Engineer: The target is the type I restriction enzyme R protein N-terminal domain-containing protein from Eggerthia catenaformis.

Target sequence: MINEKKDLEDIIGLSLDKLYEKDIYLIKAGENIKKPINADVLHNSERSIVHMFAYYFEELYKEKYKDHNLNIDVEYNRNLYDIKRLGEDCIIPDFIFHERGKNKNNILVIEFKTWWNSEQAEDKEKIKKLCEEKEYQYQYGASIIFGKSREEVDIKWYPFDE

Starting binder: MKEKIKYAVVKKGEERILNISLYPKDKDELDFFMFQGFALAKALKEKGAWDSLEMTITYNGEEAEIDLKAEDF

Analyst: Every structure and every effect on binding here comes from computation, not experiment.

Engineer: The first trial changes the binder's Asp31 to Phe, in helix 1. Is stronger binding predicted?

Analyst: Yes, much stronger. Aspartate forms a salt bridge with the target's Arg47, whereas phenylalanine lies against Asn44, Arg47 and His51. Covering this helical surface seems worth more than the charge pair. This variant becomes the incumbent.

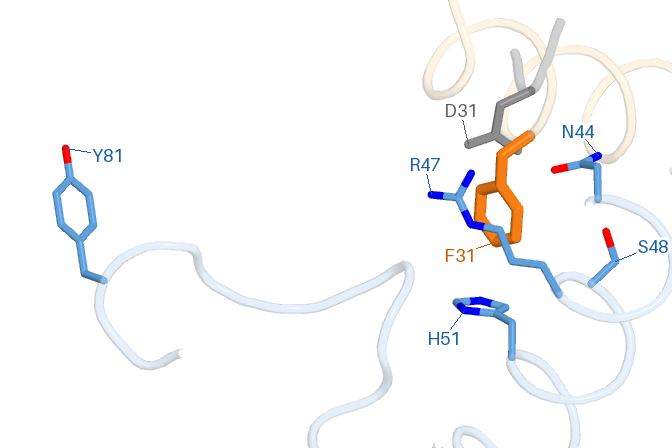
Asp31 to Phe near the target's Asn44, Arg47 and His51, with old side chains gray, new ones orange and target residues blue. Throughout, dashed lines are the polar contacts of just the one model drawn; the text follows the consensus of the predictions, so the two can differ.

Engineer: Consider Ala64 to Asp, Ile66 to Leu and Leu68 to Tyr. Do they raise, lower or preserve binding?

Analyst: They lower predicted binding, so the incumbent stays. Loop residue 64 trades the target's Val41 for Ile37 and Asn38. On strand 4, Leu66 keeps the same partners, while Tyr68 leaves the target's Lys28 and Ala29 for Tyr25 and Asn32. Lost nonpolar packing may matter, but no edit is isolated.

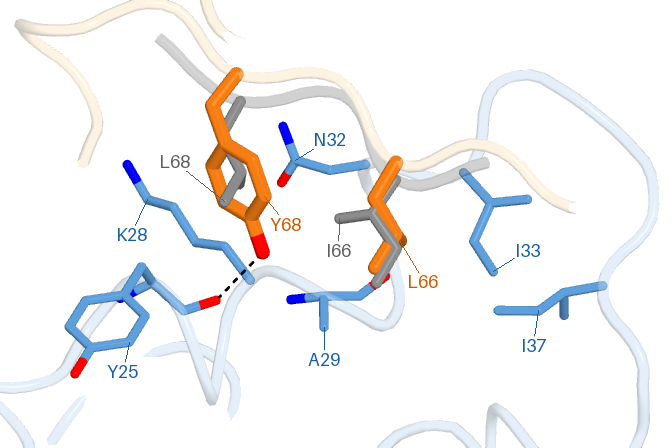
Leu68 to Tyr and Ile66 to Leu beside the target's Tyr25, Ala29 and Ile33.

Engineer: How does a variant with Phe31 to Gln, Met34 to Leu and Ile57 to Phe compare?

Analyst: It is predicted to bind far more weakly. Gln31 hydrogen-bonds to the target's Arg47 but gives up Asn44 and His51, Leu34 only grazes the target, and Phe57 still meets its Val41. Thinner packing along helix 1 is a plausible cause.

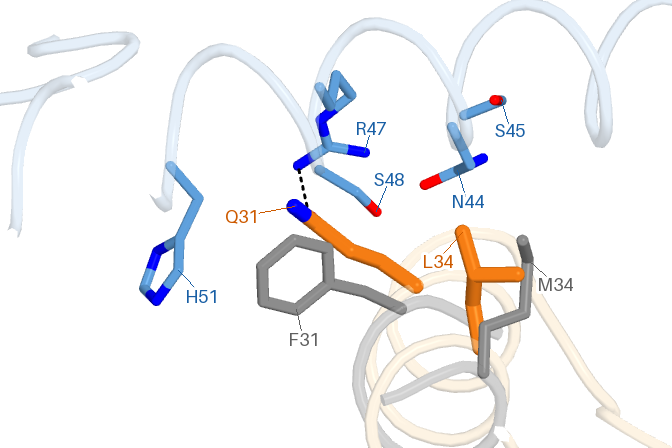
Phe31 to Gln and Met34 to Leu facing the target's Asn44, Arg47 and His51.

Engineer: Do Lys42 to Leu, Glu62 to Arg and Leu68 to Ile strengthen binding?

Analyst: No, predicted binding drops sharply, with no reliable complex to inspect. In the incumbent, these positions respectively touch the target's Tyr25, hydrogen-bond to Asn38, and rest on Lys28 and Ala29. Any of them could be responsible.

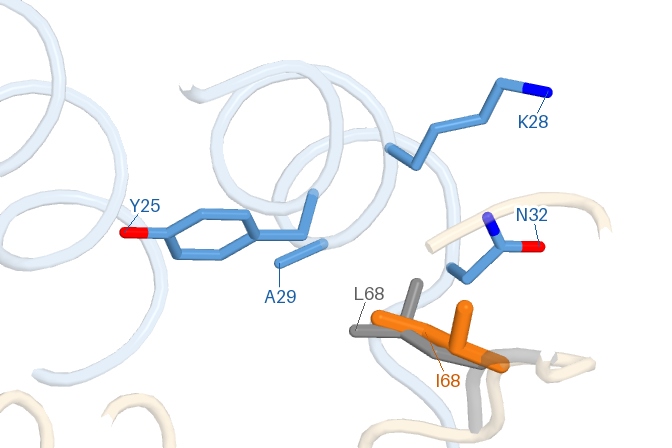
Leu68 to Ile, overlaid on the incumbent's pose, near the target's Lys28 and Ala29.

Engineer: Consider Phe35 to Met, Gln36 to Ala and Ala64 to Pro. What happens to binding?

Analyst: It rises in the prediction, and all three carry forward. In helix 1, Met35 keeps the target's Ser48 and His51 but releases Leu26 and Met52, while position 36 makes no lasting contact either way. Pro64 shifts from the target's Val41 to Asn38 and may stiffen its loop. The credit cannot be divided.

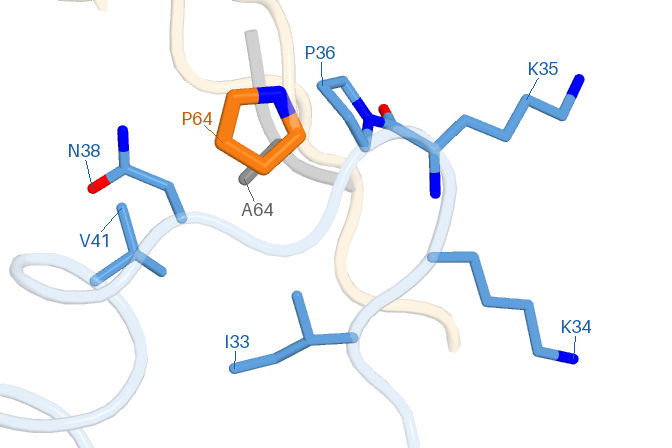
Ala64 to Pro near the target's Asn38 and Val41.

Engineer: Describe binding with Lys2 to Glu, Lys27 to Asp and Thr56 to Ile.

Analyst: It is predicted to be far weaker, and the binder has no dependable placement. The incumbent's Lys27, in helix 1, forms a salt bridge with the target's Asp40, while positions 2 and 56 make no stable contact. Losing that bridge is only one possible explanation.

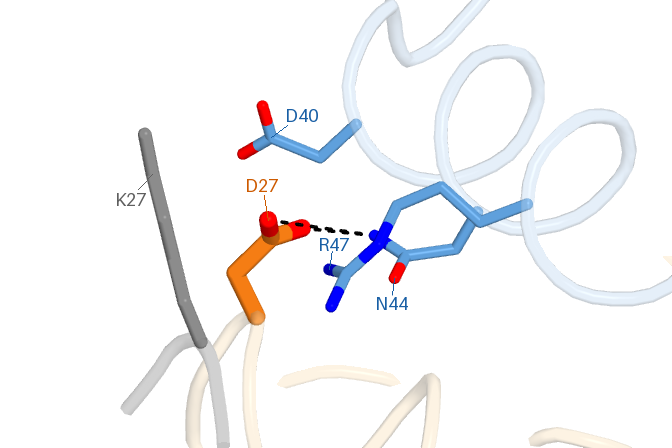
Lys27 to Asp near the target's Asp40, Asn44 and Arg47.

Engineer: Does Lys2 to Glu alone bring stronger binding?

Analyst: No, predicted binding about matches the incumbent's, and the edit is dropped. Neither side chain at this loop position engages the target, so the previous loss probably involves the other edits.

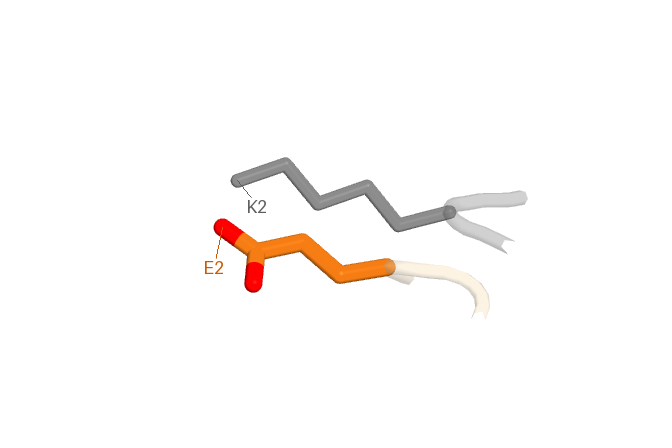
Lys2 to Glu, with no target residue close enough to draw.

Engineer: Consider Phe31 to Gln, Pro64 to Trp and Ile66 to Met. Which way does binding move?

Analyst: Far down, in the prediction. Trp64 spreads over the target's Lys35 to Asn38 loop and Met66 keeps Ala29 and Ile33, but Gln31 loses Ser48. The binder's Glu62 also loses its hydrogen bond to the target's Asn38. Both trials with Gln31 fare badly, though neither isolates it.

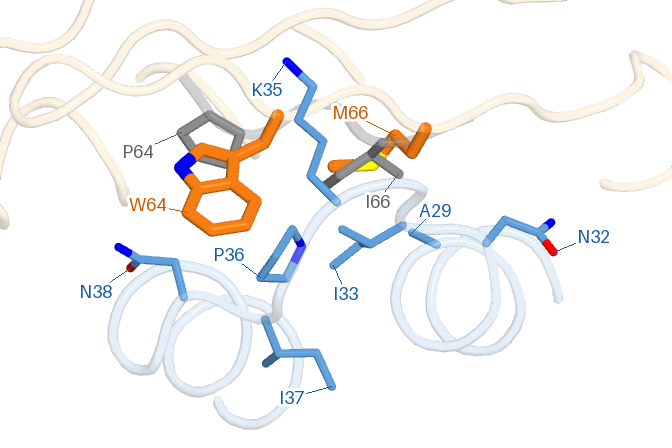
Pro64 to Trp and Ile66 to Met near the target's Ile33, Pro36 and Asn38.

Engineer: How do Met35 to Thr, Ile66 to Tyr and Asp67 to Asn compare with the incumbent?

Analyst: Predicted binding is much weaker. The short Thr35 loses the target's His51 and scarcely reaches Ser48. Tyr66 adds Val41 and a hydrogen bond to Ser45, and Asn67 keeps the backbone bond to Asn32. Those additions apparently fail to offset looser packing elsewhere.

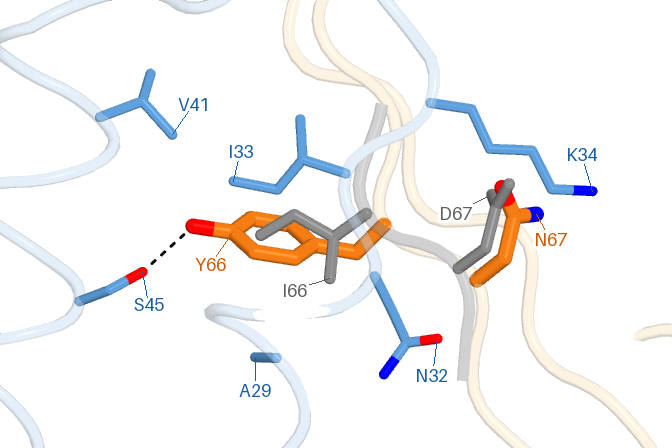
Ile66 to Tyr and Asp67 to Asn near the target's Asn32, Val41 and Ser45.

Engineer: Do Met35 to Trp, Glu62 to Arg and Pro64 to Phe tighten binding?

Analyst: No, it is predicted to weaken greatly, without a credible bound arrangement. Larger side chains replace those meeting the target's Ser48, His51, Pro36 and Asn38, so crowding is possible. Arg62 appears in both this trial and the fourth, making it a suspect.

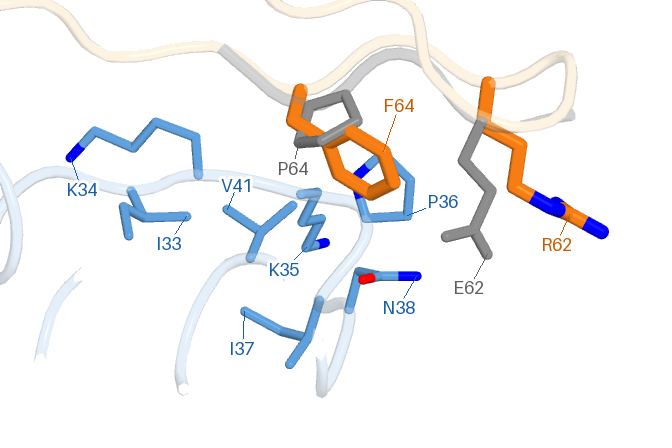
Pro64 to Phe and Glu62 to Arg near the target's Pro36 and Asn38.

Engineer: Consider Lys27 to Asp, Phe38 to Tyr and Lys45 to His, all in helix 1. What is their effect?

Analyst: They raise predicted binding, giving a new incumbent. Asp27 sits near the like-charged Asp40 of the target, but hydrogen-bonds to Asn44 and forms a salt bridge with Arg47. Tyr38 keeps the target's Tyr25, Leu26 and Ala29, and position 45 stays unengaged. The new polar contacts may explain the gain. Since Asp27 is tolerated here, suspicion for the sixth trial shifts toward Thr56 to Ile or that combination.

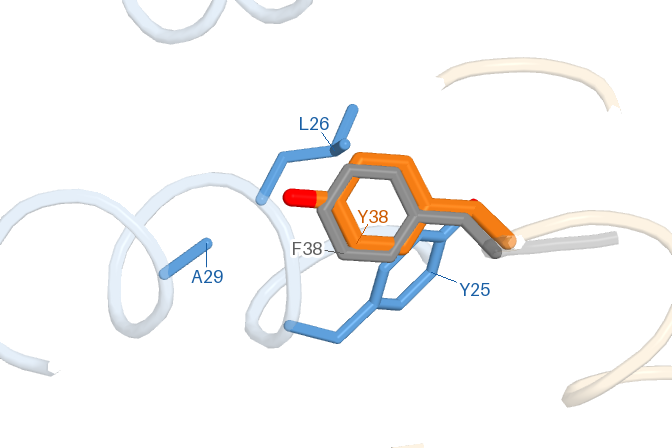
Phe38 to Tyr against the target's Tyr25, Leu26 and Ala29.

Engineer: Describe how the Asp72 to Glu variant binds.

Analyst: Far more weakly, by prediction, with no trustworthy pose. Asp72, in the terminal loop, makes a backbone hydrogen bond with the target's Tyr25 and nestles against Tyr25 and Lys28. Glutamate keeps the charge, so its extra length probably upsets the fit.

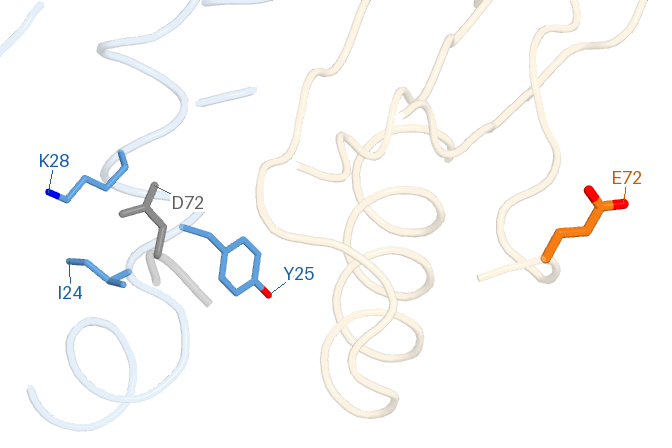
Asp72 to Glu, overlaid on the incumbent's pose, near the target's Tyr25 and Lys28.

Engineer: Do Leu30 to Arg, Tyr38 to Met and Glu65 to Asp improve binding?

Analyst: No, predicted binding falls steeply and the pose is uncertain. The edits put a charge where Leu30 covers the target's Val41, remove the ring beside its Tyr25, and shorten a strand residue whose backbone pairs with its Lys34. Their shares are unknown.

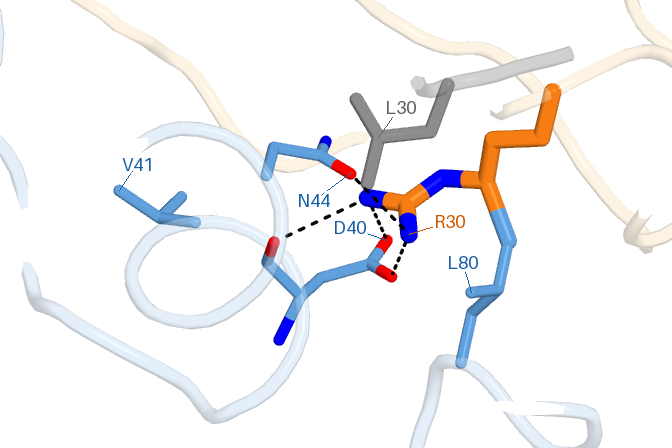
Leu30 to Arg near the target's Asp40, Val41 and Asn44.

Engineer: Consider Ile66 to Phe. Does it raise, lower or preserve binding?

Analyst: It lowers predicted binding. The ring keeps the target's Ala29 and Ile33 and adds Val41, but the binder's Asp67 loses its backbone bond to the target's Asn32. The bulk may displace the strand.

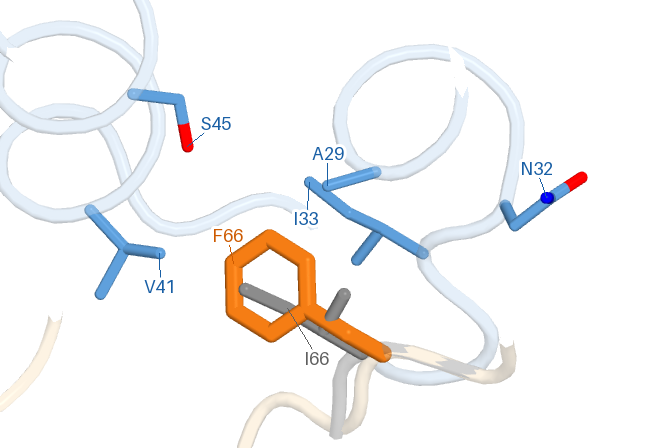
Ile66 to Phe near the target's Ala29, Ile33 and Val41.

Engineer: How does Ile57 to Met compare?

Analyst: It is predicted to bind far more weakly, with no convincing placement. Ile57, on strand 3, touches only the target's Val41, which hardly explains so large a loss. Its branched shape may also support the binder's sheet.

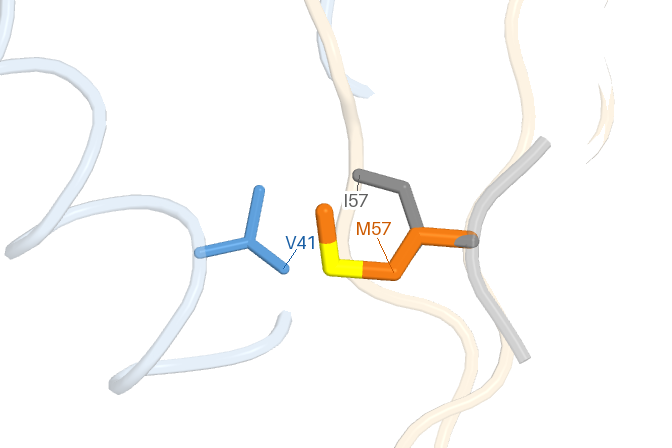
Ile57 to Met, overlaid on the incumbent's pose, beside the target's Val41.

Engineer: Do Asp27 to Ser, Asp72 to Glu and Phe73 to Leu give stronger binding?

Analyst: No, predicted binding is far weaker, and no reliable complex emerges. The edits remove the charge paired with the target's Arg47 and alter two residues against its Tyr25. Glu72 alone is already damaging, so the others cannot be judged.

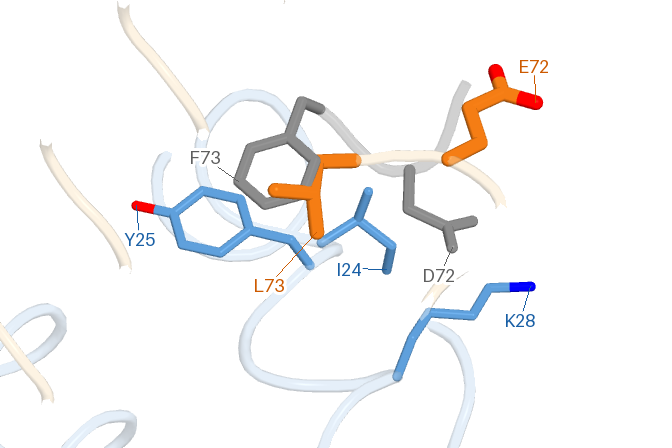
Asp72 to Glu and Phe73 to Leu, overlaid on the incumbent's pose, near the target's Tyr25 and Lys28.

Engineer: Which design is best overall?

Analyst: The incumbent from the eleventh trial, predicted to bind far better than the start. It carries Asp27, Phe31, Met35, Ala36, Tyr38, His45 and Pro64.

Final sequence: MKEKIKYAVVKKGEERILNISLYPKDDDELFFFMMAGYALAKALHEKGAWDSLEMTITYNGEEPEIDLKAEDF

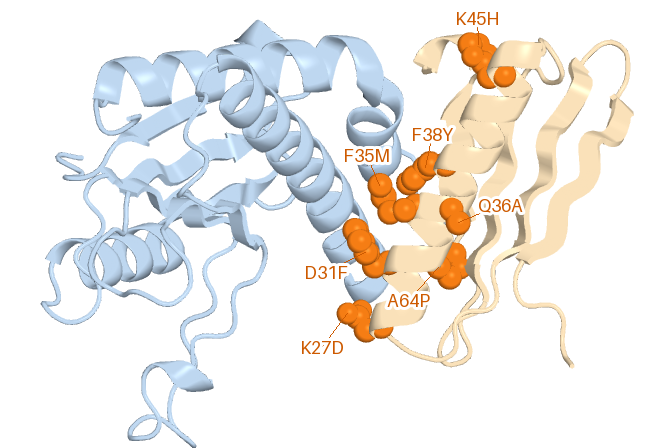
The final complex, with the target pale blue, the binder pale orange and side chains differing from the start as orange spheres.

Engineer: What does this target want from a binder?

Analyst: The predictions favor a largely nonpolar face on helix 1. The clearest gain is an aromatic ring at 31, over the target's Arg47, Ser48 and His51. The best design also has Leu30 and Met34 on the target's Val41, Met35 on its Ser48, a ring at 38 on its Tyr25 and Leu26, and Asp27 paired with its Arg47.

Elsewhere, they favor isoleucine at 57 and 66, backbone bonds from strand 4 to the target's Asn32 and Lys34, and the short Asp72 beside its Tyr25. Glu62 and Pro64 against its Asn38, and Leu68 against its Ala29, are supported only by combined edits.

They argue against Met57, Phe66 and Glu72, each tested alone, and less firmly against Gln31, Arg62 and large rings at 64. Extra contacts do not guarantee better predicted binding, and even conservative swaps can be costly.